Designing a nanobody against a CASTOR ACT domain protein

The target is a CASTOR ACT domain-containing protein from Actinomycetes, and the sequence used here may be a single domain of it.

Target sequence: MNVGLTDLDDILKSLRVLNRGTYVYLPVEEVANLAEVLAVINEDEGSYAVAPAMVDVRIERFTCLTLDVHSALTSVGLTALVSTVLADAGIACNVIAGYYHDHLLVPEDKAEQAQALLAALPTKNR

Starting nanobody sequence: DVQLQASGGGSVQAGGSLRLSCVASQNLNLFYSMGWYRQVPGSQRERVALINERSSKYAGSVEGRFTISRDNAKNSIYLQMNNLKPEDSAVYYCRAFAERAYWGQGTQVTVSS

The two are predicted to dock like this:
Amino acid sequence: MNVGLTDLDDILKSLRVLNRGTYVYLPVEEVANLAEVLAVINEDEGSYAVAPAMVDVRIERFTCLTLDVHSALTSVGLTALVSTVLADAGIACNVIAGYYHDHLLVPEDKAEQAQALLAALPTKNR
Amino acid sequence: DVQLQASGGGSVQAGGSLRLSCVASQNLNLFYSMGWYRQVPGSQRERVALINERSSKYAGSVEGRFTISRDNAKNSIYLQMNNLKPEDSAVYYCRAFAERAYWGQGTQVTVSS
């Protein structure tokens, strides 16, 4: 089903972007408790976890921005819009589609800019 | 550079206890995780215990008998080894992970029956 402009407008009015803190990619074997990670991704080259950055490690750091919306059925259209907005601003975005929510991993040094751009979406010219 | 100094090994009778210590030359907050590994000659190193700021995990063969702990003020981790068995005899190594793995020198643990 395609999300219409009216449906997307309603989703944008209720959209909240939750900053869940800093995450890193690291080999799954370095994870002490798998319940703490956002995701584990198994690839032919090895298995990596997306895990909270609990210390100042020298690993590339991302901020997790979770899209908190009332309807999961409309997340496909919303994901495309938010990815496009961030891409137009030159901000890298790794999307992890959860069962309930989409989670955006953006570079830590771009997180405030990304969040501001996404927060402006409800008021932008549609 | 990161240096790890392991100590506390020795000889003990089965059923006994030992406590291993590992002192890092850097603040432990630089490491995502730290752990203890052991190696019997001719075998691969196996992980015994892993710890980070929130959680620890253990190899099944030592769970309930060994306890890993962390003291940030002393830049140290420890391995309390209780109810030791002859099969626990090995060289024990401290390891820290950040952008890569860092290893300490081994400390020998020998458990006689």

The site spans two stretches of the target, Val24 to Glu36 and Ala51 to Ile59. It mixes greasy side chains, such as Leu26 and Met54, with charged ones, such as Glu30 and Arg58. Numbering is sequential along each chain and follows no antibody scheme.

All structures and binding effects here are computed, so experiments might tell a different story. Each candidate makes one or two changes to the baseline, the best nanobody so far.

Candidate 1. Problem: Leu30, in the nanobody's CDR1 loop, only grazes the target's Asp56 and Val57. Is arginine in place of Leu30 something I'd regret ordering? Solution: Not really; predicted binding is about the same, and the baseline stays. The arginine sits near the target's Arg58, but bringing the two positive charges together carries no evident net cost.

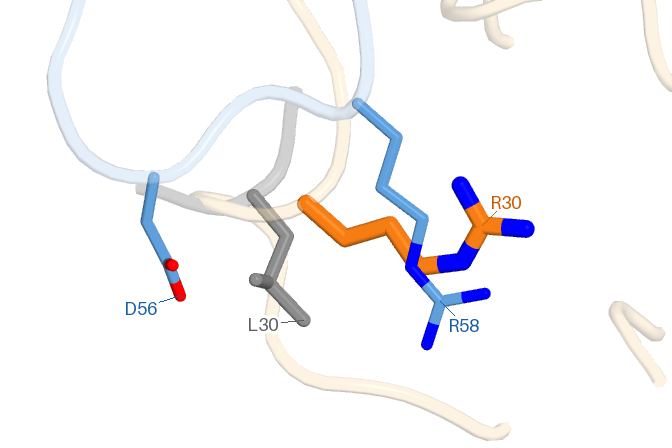
Arginine in place of Leu30, with the old side chain in gray, the new one in orange, and the target's Asp56 and Arg58 in blue. In every panel, a dashed line is a polar contact in that particular model; a bond that most other predictions lack is treated as absent in the text.

Candidate 2. Problem: Glu99, in CDR3, rests against the target's Arg58 and forms a salt bridge with it. True or false: isoleucine in place of Glu99 strengthens binding. Solution: False; predicted binding gets weaker, and Glu99 stays. There is no reliable structure to inspect, but losing the negative charge opposite the arginine is a likely cause.

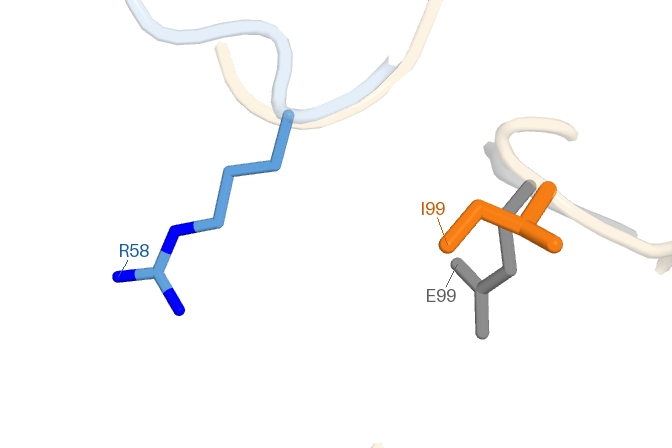
Isoleucine in place of Glu99, shown with the target's Arg58.

Candidate 3. Problem: In CDR3, Arg95 forms a salt bridge with the target's Glu30, while Phe97 lies against that glutamate and the target's Pro27. What do tyrosine in place of Arg95 and serine in place of Phe97 do to binding? Solution: They are predicted to weaken it greatly, and both are dropped. The complex cannot be modelled with confidence. A charge pair and an aromatic contact are given up together, so either loss, or both, could be responsible.

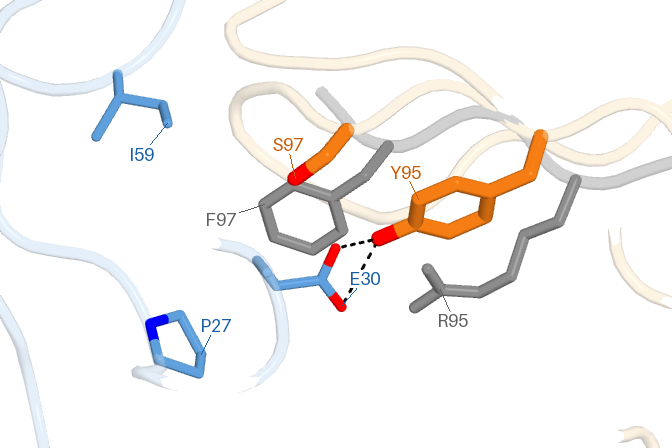
Tyrosine in place of Arg95 and serine in place of Phe97, with the target's Pro27, Glu30 and Ile59.

Candidate 4. Problem: With aspartate in place of Glu99, the salt-bridge partner of the target's Arg58, is binding tightened or loosened? Solution: Seemingly neither, by the prediction, so the baseline keeps glutamate. The shorter aspartate only just reaches the arginine. Since charges attract beyond touching distance, keeping a negative charge nearby may matter more than forming a close bridge.

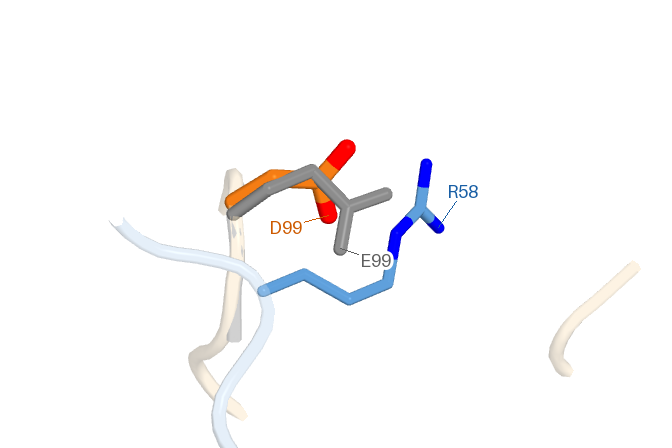
Aspartate in place of Glu99, shown with the target's Arg58.

Candidate 5. Problem: Would I regret ordering tryptophan in place of Glu99, which pairs with the target's Arg58? Solution: Probably; predicted binding gets worse, and the change is set aside. No dependable binding geometry emerges. Tryptophan can stack against arginine, but here its ring appears to be no substitute for a negative charge.

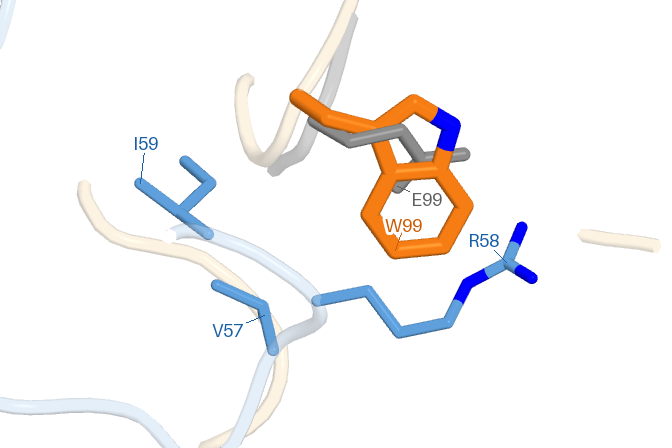
Tryptophan in place of Glu99, with the target's Val57, Arg58 and Ile59.

Candidate 6. Problem: Asn29, in CDR1, leans on the target's Val55. True or false: serine in place of Asn29 strengthens binding. Solution: False; computed binding is essentially unchanged, and the baseline stands. Serine skims the target's Val55, Asp56 and Val57. The even trade suggests that neither small polar side chain contributes much.

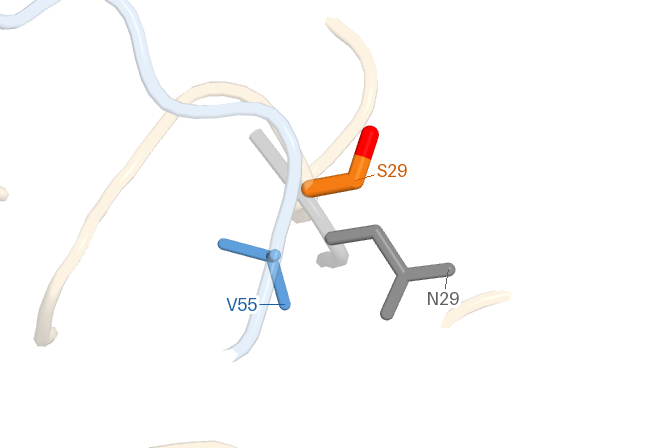
Serine in place of Asn29, shown with the target's Val55.

Candidate 7. Problem: The nanobody's Leu30 makes only glancing contact with the target's Asp56 and Val57. What does tyrosine in place of Leu30 do to binding? Solution: Nothing notable; predicted binding holds steady, and leucine remains. Tyrosine settles against the target's Arg58, while the nanobody's Glu53 loses contact with the target's Val55. With leucine, arginine and tyrosine faring alike, this side chain seems to matter little.

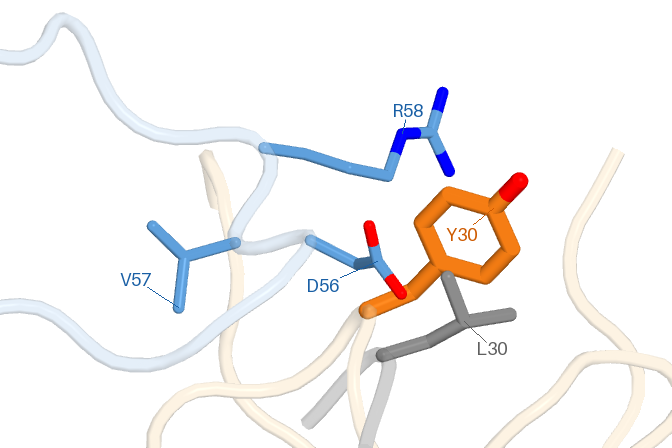
Tyrosine in place of Leu30, with the target's Asp56, Val57 and Arg58.

Candidate 8. Problem: With tyrosine in place of Asn29, which touches the target's Val55, is binding tightened or loosened? Solution: Tightened, and by a wide margin in the prediction, so Tyr29 enters the baseline. It lies against the target's Met54, and the affinity of aromatic rings for methionine's greasy, sulfur-bearing side chain is a plausible reason. Shifts elsewhere may contribute too: the nanobody's Tyr32 gains contact with the target's Ala53, and its Phe97 with the target's Leu26. Meanwhile, the nanobody's Tyr32 and Asn52 let go of the methionine, and its Ser33 loses a hydrogen bond to the target's Glu30.

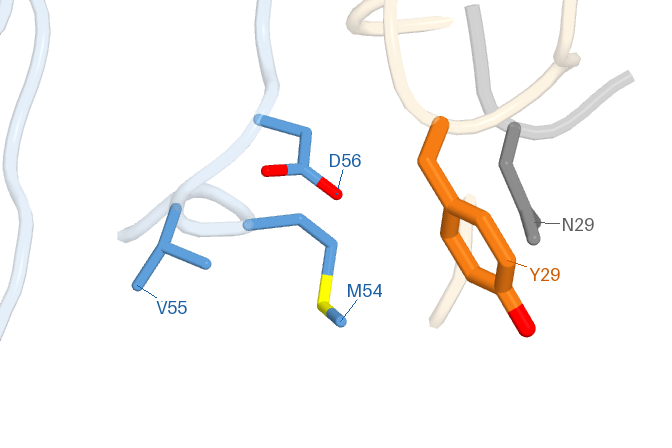
Tyrosine in place of Asn29, with the target's Met54, Val55 and Asp56.

Candidate 9. Problem: The nanobody's Glu99 now holds the target's Arg58 through close packing, a salt bridge and a hydrogen bond between their backbones. Is arginine in place of Glu99 an order I'd regret? Solution: Probably; predicted binding gets far worse, and glutamate stays. The modelled arrangement is uncertain, but reversing the charge presumably turns attraction into repulsion.

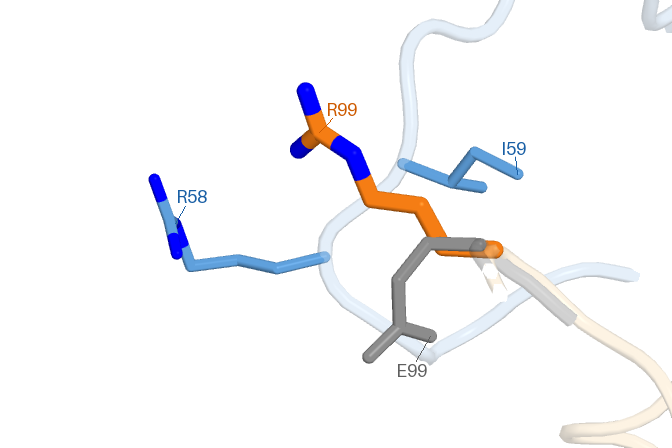
Arginine in place of Glu99, with the target's Arg58 and Ile59.

Candidate 10. Problem: Tyr32, in CDR1, sits against the target's Val24, Leu26, Ala51 and Ala53, while Asn52, in CDR2, just brushes the target's Ala32. True or false: phenylalanine in place of Tyr32, together with aspartate in place of Asn52, strengthens binding. Solution: True, predicted binding improves, and both changes join the baseline. Phe32 keeps the old contacts and adds the target's Glu30 and Val31. Asp52 hydrogen-bonds to the backbone of the target's Ala32, though it lies near the target's Glu36, which is also negative. The nanobody's Ser33 gains a hydrogen bond to the target's backbone at Glu30. Shedding a hydroxyl may suit the greasy patch, and the new hydrogen bonds may help, but neither change can be credited alone.

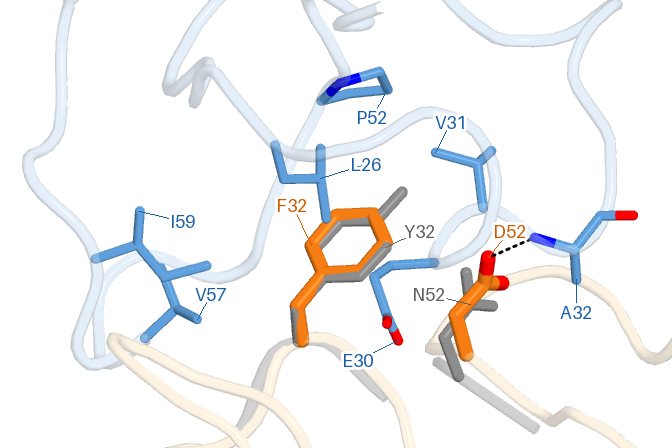
Phenylalanine in place of Tyr32 and aspartate in place of Asn52, with target residues including Leu26, Glu30, Val31 and Ala32.

Candidate 11. Problem: Phe31, in CDR1, scarcely meets the target's Val57, whereas Phe97, in CDR3, covers the target's Leu26, Pro27 and Glu30. What do tryptophan in place of Phe31 and histidine in place of Phe97 do to binding? Solution: They weaken predicted binding sharply, and neither is kept. Trp31 reaches the target's Arg58, but His97 retains only the glutamate contact. The nanobody's Ser33 loses its hydrogen bond to the target's backbone, and its Glu99 no longer lies snugly against the arginine. The more polar histidine may cover the greasy surface poorly, or tryptophan may disturb the charge pair; this candidate cannot separate the two.

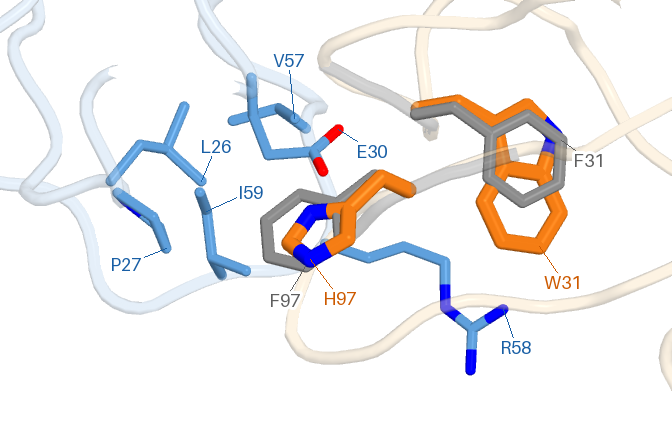
Tryptophan in place of Phe31 and histidine in place of Phe97, with target residues including Leu26, Pro27, Glu30 and Arg58.

Candidate 12. Problem: The nanobody's Asp52 hydrogen-bonds to the target's backbone at Ala32, close to the target's Glu36. With arginine in place of Asp52, is binding tightened or loosened? Solution: Loosened a great deal, by the look of the prediction, so aspartate stays. No trustworthy structure shows why. Pairing with the nearby glutamate would seem attractive, but arginine may be too bulky here, and it may forfeit the hydrogen bond.

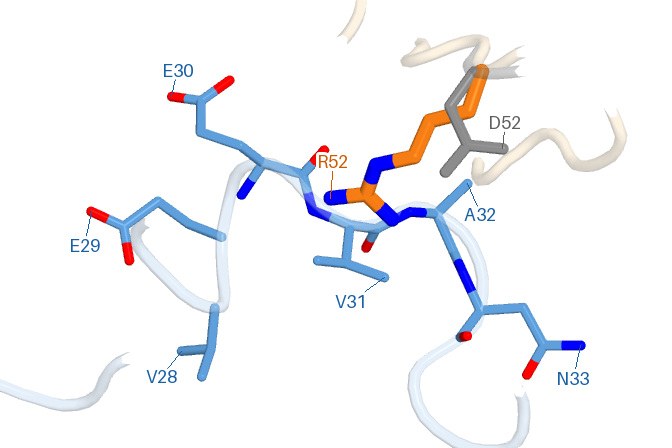
Arginine in place of Asp52, overlaid on the baseline's pose, with the target's Val28 through Asn33.

Candidate 13. Problem: Glu53, in CDR2, rests on the target's Met54. Would I regret ordering phenylalanine in place of Glu53? Solution: No, it improves predicted binding, and Phe53 joins the baseline. The partner is still the same methionine, so the gain probably comes from chemistry. A nonpolar ring suits that surface, whereas a charged glutamate prefers to stay surrounded by water.

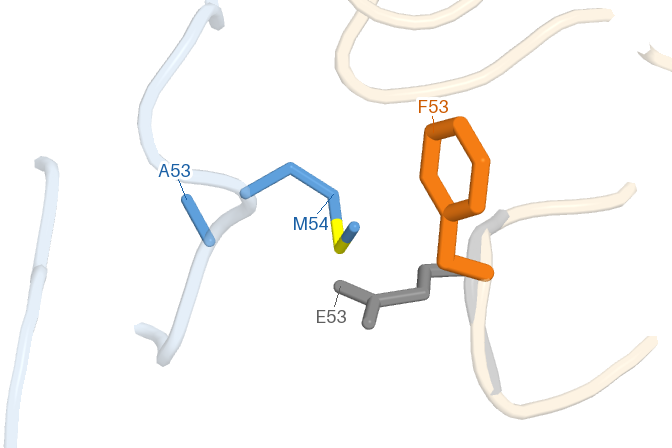
Phenylalanine in place of Glu53, with the target's Ala53 and Met54.

Candidate 14. Problem: The nanobody's Phe53 touches the target's Met54, and its Glu99 pairs with the target's Arg58. True or false: arginine in place of Phe53, together with serine in place of Glu99, strengthens binding. Solution: False; computed binding gets much weaker, and the baseline holds. Arg53 still touches the methionine, while Ser99 keeps only the backbone hydrogen bond to its partner. New contacts from the nanobody's Leu30 and Ser55, to the target's Arg58 and Ala32 respectively, do not compensate. Losing the acid and putting a charge back beside methionine could both hurt.

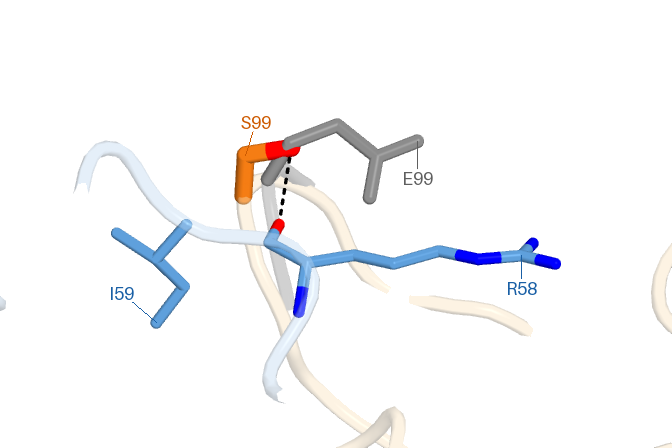
Serine in place of Glu99, with the target's Arg58 and Ile59.

Candidate 15. Problem: The nanobody's Glu99 engages the target's Arg58 with both side chain and backbone. What does alanine in place of Glu99 do to binding? Solution: It weakens predicted binding greatly, and glutamate is retained. Alanine merely grazes the target's Arg58 and Ile59, with the salt bridge and backbone bond gone. The nanobody's Ser33 also loses its hydrogen bond to the target's backbone, and its Asp52 is no longer near the target's Glu36. This single change again points to the negative charge as an anchor.

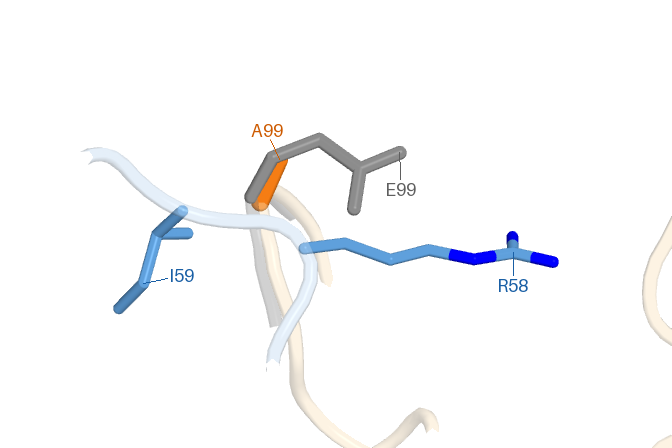
Alanine in place of Glu99, with the target's Arg58 and Ile59.

Candidate 16. Problem: With methionine in place of Phe53, which lies on the target's Met54, is binding tightened or loosened? Solution: Seemingly neither; predicted binding is about level, and Phe53 stays. Met53 keeps the same partner, and the nanobody's Leu30 picks up contact with the target's Arg58. Position 53 appears to need a nonpolar side chain, though not necessarily a ring.

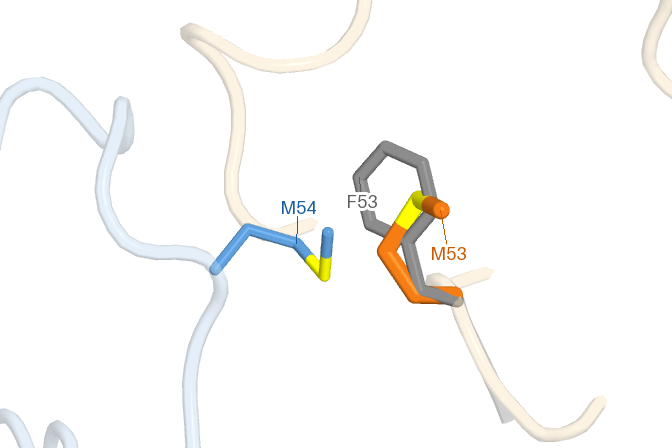
Methionine in place of Phe53, shown with the target's Met54.

The best design overall is candidate 13. It carries tyrosine in place of Asn29, phenylalanine in place of Tyr32, aspartate in place of Asn52 and phenylalanine in place of Glu53. It is predicted to bind far better than the starting nanobody, and its interface is modelled with confidence.

Final nanobody sequence: DVQLQASGGGSVQAGGSLRLSCVASQNLYLFFSMGWYRQVPGSQRERVALIDFRSSKYAGSVEGRFTISRDNAKNSIYLQMNNLKPEDSAVYYCRAFAERAYWGQGTQVTVSS

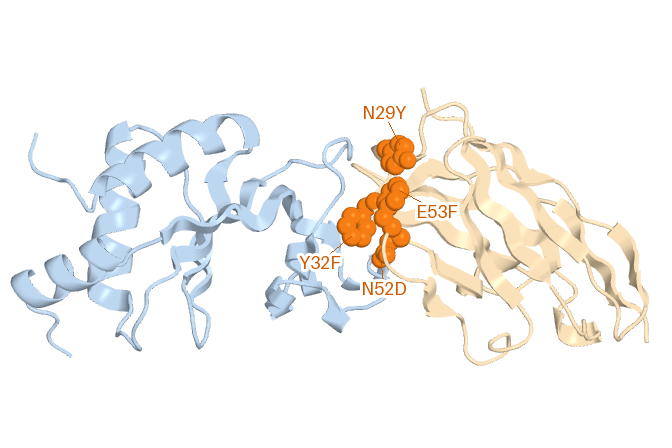
The whole final complex, with the target in pale blue, the nanobody in pale orange, and side chains that differ from the start as orange spheres.

So what does this target want from a binder? The predictions favor nonpolar cover for the target's Met54, supplied by tyrosine at nanobody position 29 and phenylalanine or methionine at 53. They also favor an acid at position 99, facing the target's Arg58: glutamate serves, and aspartate does about as well in the starting design.

Between the changes tested in pairs, credit is harder to assign. The predictions favor the nanobody's Phe32 on the greasy patch around the target's Leu26, together with its Asp52 bonded to the target's backbone. They also support keeping Arg95 opposite the target's Glu30, and Phe97 over the target's Leu26 and Pro27, though neither is changed alone.

Nanobody position 30 tolerates both replacements tried. The changes to avoid, on these predictions, are a neutral or positive side chain at 99, arginine at 52, and probably a charged one at 53.